The target was a bacterial phage ABA sandwich domain-containing protein: MTNTPYSVWIEAEQWEQLWNEDDDNTGVVVRFEGGSEWMATFFTYQNIFSMAKKNEETGECLRGSYFWASEMILVRKVTRIDIEVVIKNLLADGTFESVFKLCED

The starting binder was a nanobody, numbered sequentially along its chain: EVQLVESGGGVVQPGGSLRLSCAASGFTFRRYILEWVRQAPGKGPEWVSSIRGFGGNKLYADSVKGRFTISRDNSKNTLYLQMNSLRPEDTALYYCARGTGKRFRDGEGSYDYSSQGTLVTVSS

Structure prediction before any mutation:
Amino acid sequence: MTNTPYSVWIEAEQWEQLWNEDDDNTGVVVRFEGGSEWMATFFTYQNIFSMAKKNEETGECLRGSYFWASEMILVRKVTRIDIEVVIKNLLADGTFESVFKLCED
Amino acid sequence: EVQLVESGGGVVQPGGSLRLSCAASGFTFRRYILEWVRQAPGKGPEWVSSIRGFGGNKLYADSVKGRFTISRDNSKNTLYLQMNSLRPEDTALYYCARGTGKRFRDGEGSYDYSSQGTLVTVSS
Repeated sequence: MTNTPYSVWIEAEQWEQLWNEDDDNTGVVVRFEGGSEWMATFFTYQNIFSMAKKNEETGECLRGSYFWASEMILVRKVTRIDIEVVIKNLLADGTFESVFKLCED
Repeated sequence: EVQLVESGGGVVQPGGSLRLSCAASGFTFRRYILEWVRQAPGKGPEWVSSIRGFGGNKLYADSVKGRFTISRDNSKNTLYLQMNSLRPEDTALYYCARGTGKRFRDGEGSYDYSSQGTLVTVSS
């Protein structure tokens, strides 16, 4: 797995522009040669607080008393470079499959 | 072929609730922003709510915030709108749309495909 070629699809790059690399989240799909796809959602640390504040306004998650998402990874900044460095590190230390979820269709 | 098929519209009294569903096919559902849009009689389209495929980010128009909840089930390729505390001004044709992925941050939707719509009438 560590040496298997892969590509990285980032949800935020499909938007017209201007996600806030300090305060946002995005879905990420890692596709390996061989066809398997693995997904996670990257959040900035700041974005957790911003999401809780939004939920306070909407009433969701007990008015922001908690926050959750499936397959969360927290980062200082959410850029392609930051995401790729994290993926590379998780592959190198053998934890990738514990953090990312295999996409099953 | 991209298809979006909505259901769940009807007539309800003020203060009532309805749940709309939108079944999607022909595209990778989880990778797209999905939206609800409504059009009241004699008016132009009004964006209601959007939801990202990942992360659970949701946006609402001020007019529905706190009363409506958007959600999606990526395993069933289905989008939902739970509408509570309905008011006569919520009367409209409601349709779901696939976001182009171009704008999420400003509360204004941008979509390339939409459903035909289901009528919601709120009256006594």

All structures and binding effects described here were predicted by computation, and none was measured.

The first candidate carried R52Q/K58Y. In the starting binder, which served as the template, R52 lay against target W15, formed a salt bridge with D24 and hydrogen-bonded to N25, while K58 paired with target E60. With these changes, the predicted association deteriorated sharply. No reliable bound structure emerged, so the loss of charge pairing was only a possible cause.

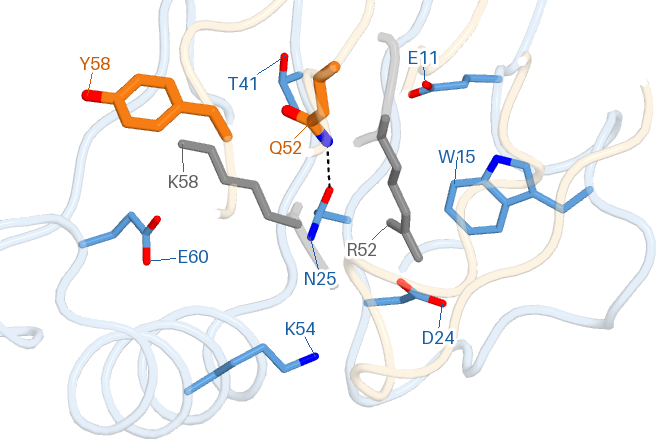
R52Q/K58Y near target W15, D24, N25 and E60, with old side chains in gray, new ones in orange and target residues in blue. Only one of the repeated predictions is pictured each time, with dashes for its possible hydrogen bonds; some don't hold up in repeat predictions, and the text doesn't count them.

F54R/N57S altered two CDR2 residues. F54 had covered target W9, E11, G27, V29 and M39, and N57 had hydrogen-bonded to target N25 and touched M51. When both changes were made, predicted binding fell steeply. The binder could not be placed with confidence, plausibly because a charged arginine suited the largely nonpolar patch poorly, although N57S may have contributed.

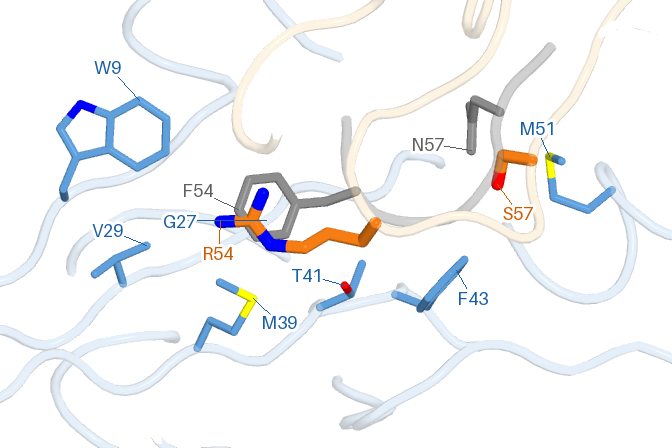
F54R/N57S beside target W9, G27, V29, M39 and M51.

In I33V/G101W, the original I33 had rested on target W15, and G101 had only grazed target W15 and E16. This candidate was predicted to bind more tightly and became the template. V33 made no steady contact, but W101 lay against target W9 and Q14. Binder R52 switched its salt bridge from target D24 to E11, while binder R30 and K65 lost contact with target C103 and E57, respectively. The added aromatic surface may have helped, but neither change was tested alone here.

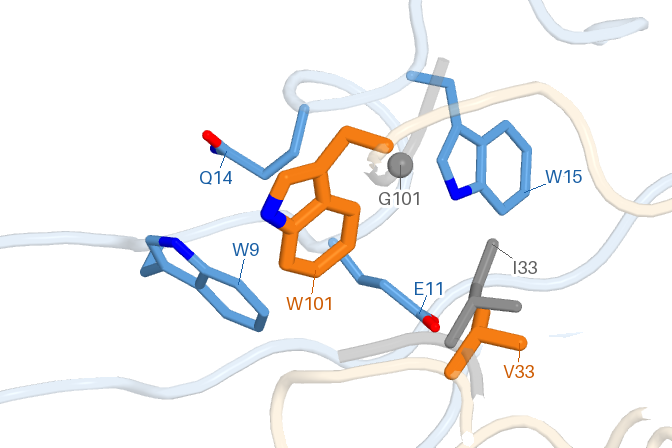
I33V/G101W with target W9, E11, Q14 and W15.

N57Q/K58H replaced the asparagine that met target N25 and M51 and the lysine that paired with target E60. The model suggested that the pair hindered recognition of the target. Q57 still touched M51 but lacked the hydrogen bond to N25, and H58 held E60 through a hydrogen bond instead of a salt bridge. Either loss could have outweighed a new contact between binder K102 and target E16.

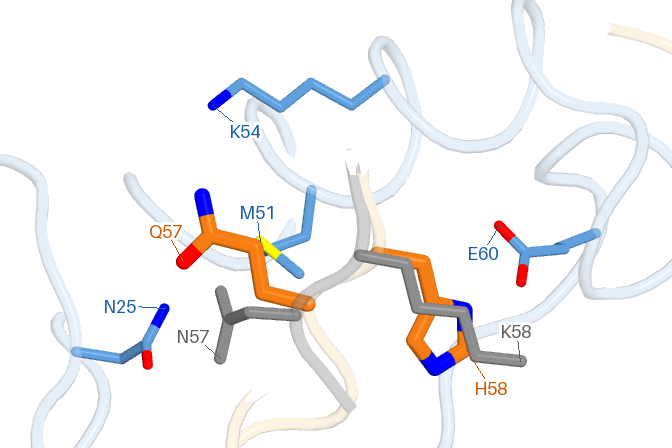
N57Q/K58H facing target N25, M51, K54 and E60.

R52Q/K58N removed two positive charges: R52, which engaged target E11, W15 and N25, and K58, the partner of target E60. With this pair, the modelled association seemed to weaken. Q52 hydrogen-bonded to target E11 and N25, and N58 to target E60. Neutral amides thus stood in for both salt bridges, which may have cost more than was gained from extra packing elsewhere.

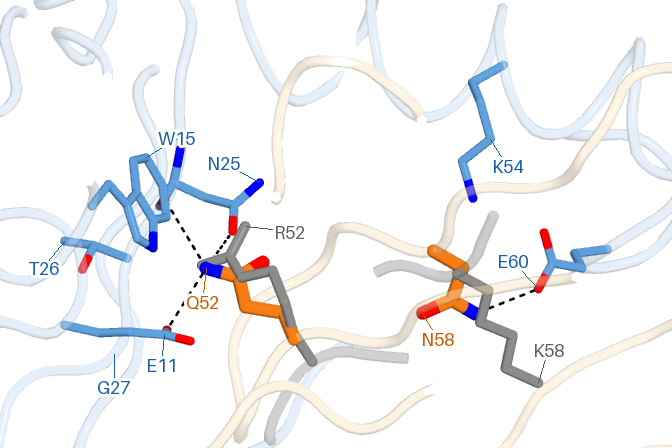
R52Q/K58N among target E11, W15, N25 and E60.

The next candidate was R30L/G55L. R30 had leaned on target M39, and G55 had sat just within reach of target N25, T41, F43, M51, F67 and A69. When the leucines were introduced, computed binding dropped far below that of the template. No dependable complex was obtained, but a glycine so closely surrounded may have had no room for a side chain.

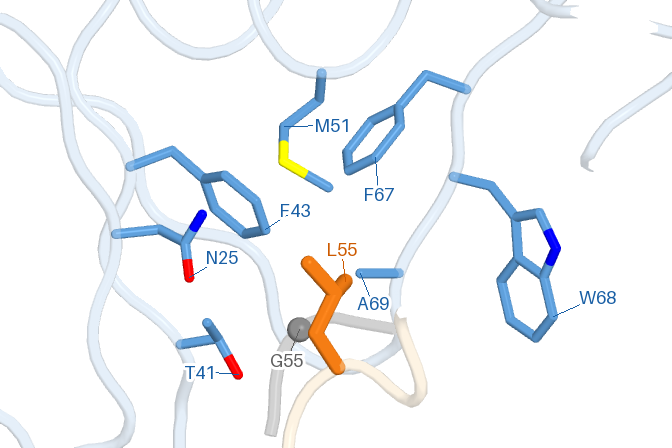
G55L surrounded by target N25, T41, F43, M51, F67 and A69.

R52H/F54P exchanged the arginine contacting target E11, W15 and N25 and the phenylalanine lying over target W9, E11, G27 and M39. It was flagged in the predictions as probably much looser than the template. Its placement was uncertain. Proline would both remove the aromatic ring and constrain the CDR2 backbone, though its effect could not be separated from that of H52.

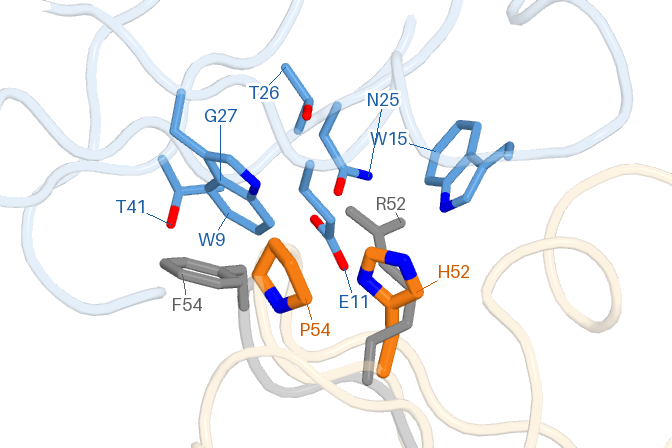
R52H/F54P laid onto the template's pose, near target W9, E11, W15, N25 and G27.

R52L/G55R again replaced R52, together with the glycine that skirted target T41, F43 and their neighbors. The model suggested that this severely hindered recognition. It settled on no trustworthy binding mode. As with G55L, crowding at position 55 was a reasonable inference, although leucine also could not have made the polar bonds of R52.

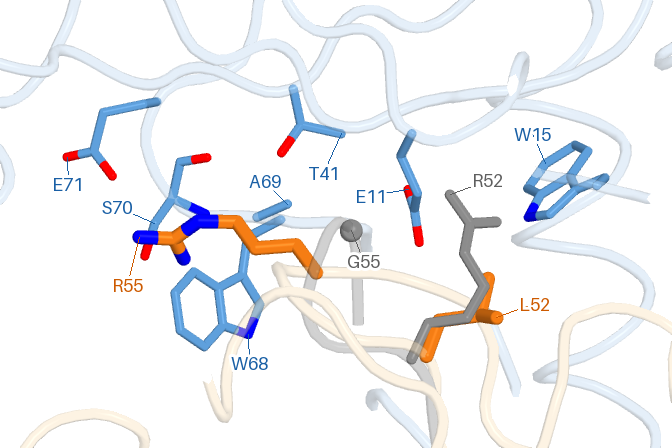
R52L/G55R superimposed on the template's pose, with target E11, W15, T41 and A69.

R52S/G56V shortened the side chain that reached target E11, W15 and N25, and enlarged a glycine that only brushed target M51. With these changes, the predicted association improved, and the candidate became the template. The binder shifted: V56 settled against target F43, S52 scarcely reached target E11, and the backbone of binder G53 hydrogen-bonded to that glutamate. Binder R30 moved from target M39 to E37 and C103, while binder F54 and W101 left target W9. The new nonpolar contact and backbone bond may together have more than compensated for the arginine.

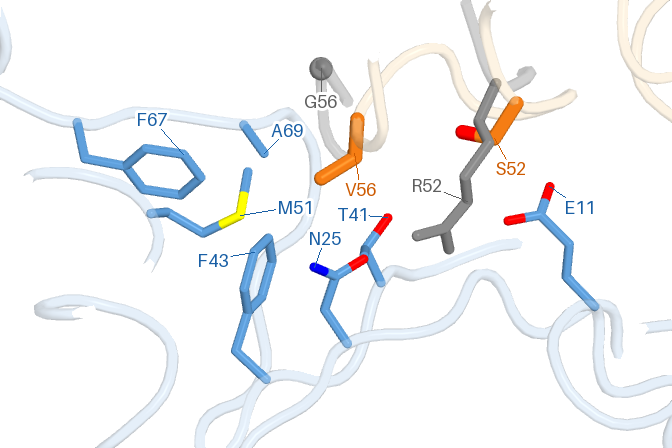
R52S/G56V with target E11, N25, F43 and M51.

In R105P/D106E, binder R105 had touched target W15 and Q17 and paired with D24, while binder D106 had hydrogen-bonded to target Q17 near the like charge of E16. When both were changed, predicted binding stayed about level, and the template was kept. P105 made no lasting contact, and E106 remained close to target E16. New packing of binder S52 on target W15 and of F54 on target E11 may have offset the losses.

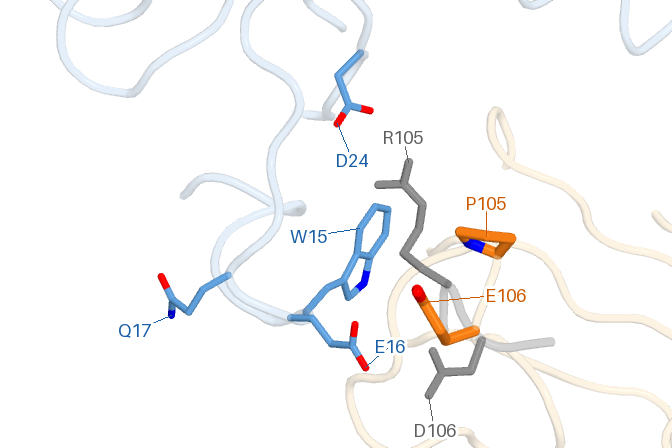
R105P/D106E beside target W15, E16, Q17 and D24.

R30E/F54H reversed the charge of a residue that paired with target E37 and D105 and touched C103. It also replaced the ring lying over target G27, V28, V29 and M39. The candidate was predicted to be far looser than the template. No convincing complex formed in the model. Repulsion from the target's acids and a more polar ring on a nonpolar patch were both plausible causes.

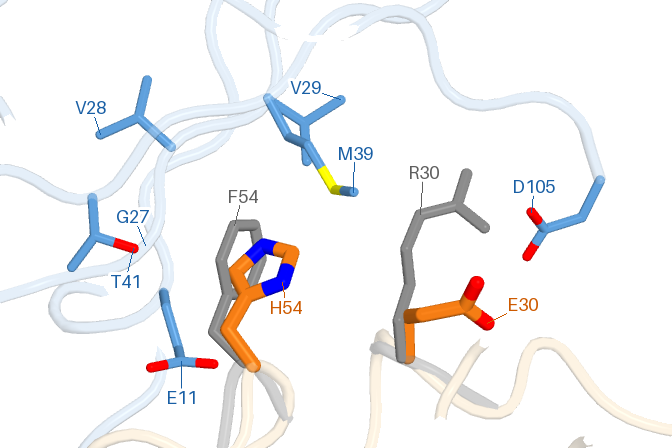
R30E/F54H laid onto the template's pose, near target G27, V29, M39 and D105.

D106H alone replaced the aspartate that bonded to target Q17 and lay near target E16. The model suggested that it had little effect on recognition, and it was not carried forward. H106 made only glancing contact with E16, so relief of the repulsion may have been balanced by loss of the hydrogen bond.

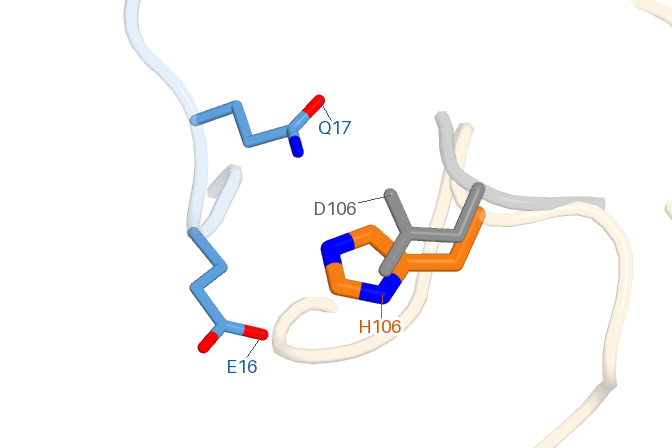
D106H next to target E16 and Q17.

W101G restored the starting glycine in place of a tryptophan that now lay against target E11, Q14 and W15. With this change, the computed association improved, giving a new template. G101 hardly touched the target, but binder V33 and S52 both closed onto target W15, and binder R30 traded target E37 and C103 for M39. In the shifted binding mode, the bulky indole may have kept those smaller residues from W15.

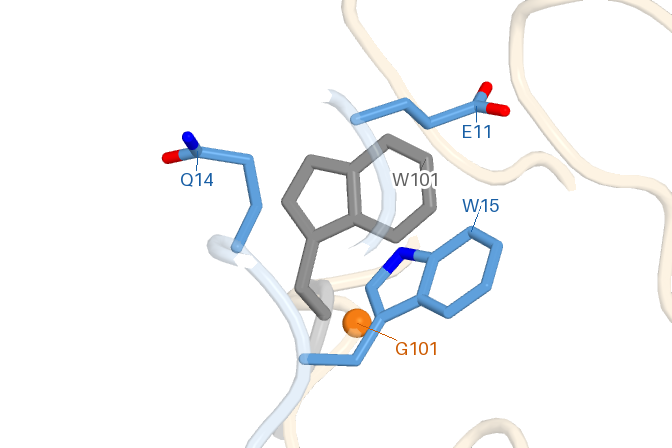
W101G with target E11, Q14 and W15.

R105Q altered a binder arginine that lay along target W15, Q17 and W19, made a backbone hydrogen bond with Q17 and paired with D24. When this change was made, predicted binding went down. Q105 offered only a hydrogen bond to target Q17, and binder D106 lost its own. New contacts from binder V56, K102 and R103 apparently did not compensate. The arginine therefore seemed useful in this template, although the earlier tolerance of R105P/D106E implied that its value depended on context.

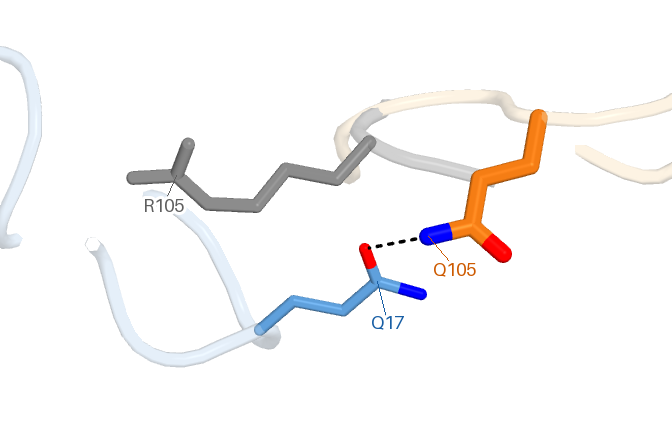
R105Q beside target Q17, with the old binder laid onto the new pose.

V56I slightly enlarged the side chain resting on target F43. The prediction was practically indistinguishable from that for the template, which was retained. I56 reached target T41 and A69 as well as F43, and binder F54 also gained contact with T41. The site seemed to accept either branched residue, and the contacts did not explain why the extra packing brought no benefit.

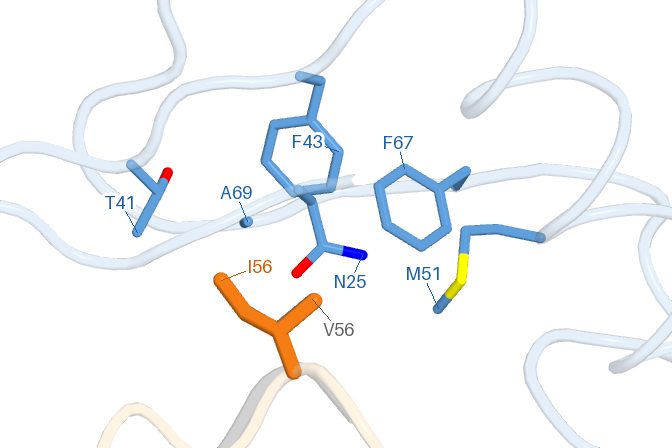
V56I among target T41, F43, M51 and A69.

K102R/D106S changed the lysine that touched target E16 and the aspartate that hydrogen-bonded to target Q17. The model suggested that recognition was essentially unaffected, so the template stood. R102 added a salt bridge to E16, whereas S106 all but lost contact with Q17. The two effects may have cancelled, or both may have been small.

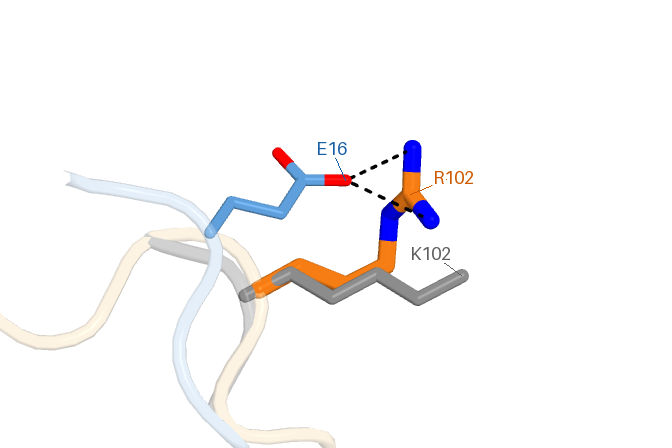
K102R next to target E16.

In F54Q/R105T, binder F54 had covered target E11, G27, V29 and M39, and binder R105 had engaged target W15, Q17, W19 and D24. With both replaced, the predicted association deteriorated. Q54 kept a backbone hydrogen bond to target E11 and contact with G27, and added a bond to N25, but no longer reached V29 or M39. T105 had no stable partner. Lost packing at either position, or the lost salt bridge, could have accounted for the decline.

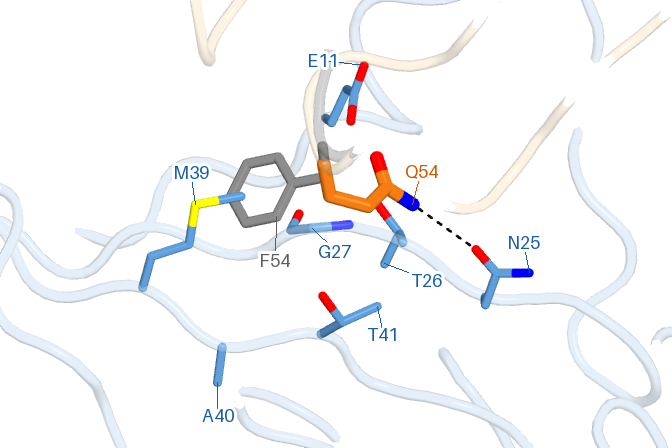
F54Q with target E11, N25, G27 and M39.

F54W/R103P enlarged the ring over target E11, G27, V29 and M39 and replaced an arginine that only skimmed target Q17. When these changes were made, predicted binding fell sharply. W54 kept that packing and added target W9 and T41, but binder V33 and S52 came away from target W15, and binder R30 moved from target M39 to E37. The larger ring may have displaced the binder, or the proline may have distorted its loop.

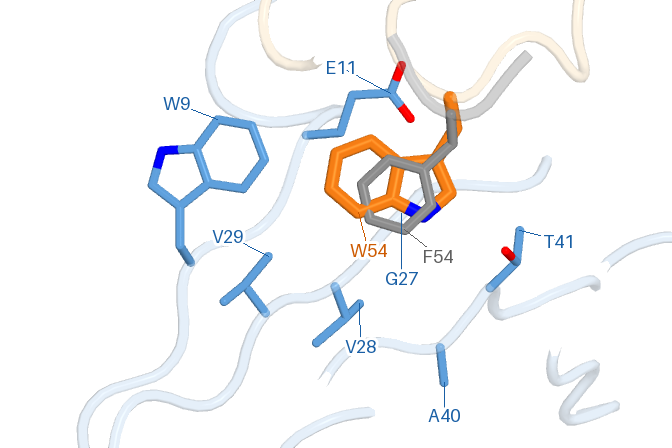
F54W against target W9, E11, G27, V29 and T41.

The best design overall was the template obtained with W101G. It differed from the start by I33V/R52S/G56V, had a confidently modelled interface and was predicted to bind far better than the starting nanobody.

Its sequence was: EVQLVESGGGVVQPGGSLRLSCAASGFTFRRYVLEWVRQAPGKGPEWVSSISGFGVNKLYADSVKGRFTISRDNSKNTLYLQMNSLRPEDTALYYCARGTGKRFRDGEGSYDYSSQGTLVTVSS

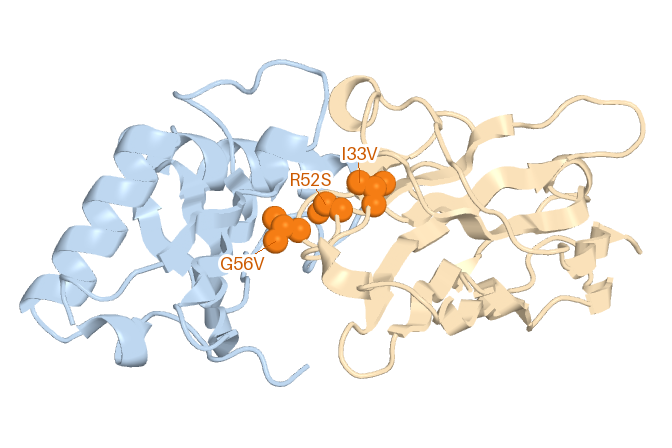
The final complex, with the target in pale blue, the binder in pale orange and the side chains that differ from the start as orange spheres.

Taken together, the predictions favored an interface built around CDR2. Binder position 54 did best as phenylalanine over target G27, V29 and M39, with the backbone at 53 and 54 hydrogen-bonding to target E11. Glycine was favored at 55, and valine or isoleucine at 56 against target F43, in combination with a small serine at 52. Binder N57 supplied a hydrogen bond to target N25, and K58 and Y60 engaged target E60. Target W15 formed a second center, contacted by binder V33, S52, F104 and R105 when position 101 was glycine. Arginines at binder positions 30, 31 and 105 complemented target D105, E37 and D24, respectively, whereas binder positions 102 and 106 tolerated the changes tried.

The predictions disfavored tryptophan at 101 once S52 and V56 were present, and glutamine at 105 in the best design. They also argued against replacing F54, adding bulk at 55 or giving up the positive charge at 30 or 58, although each of those cautions rested on changes made in pairs.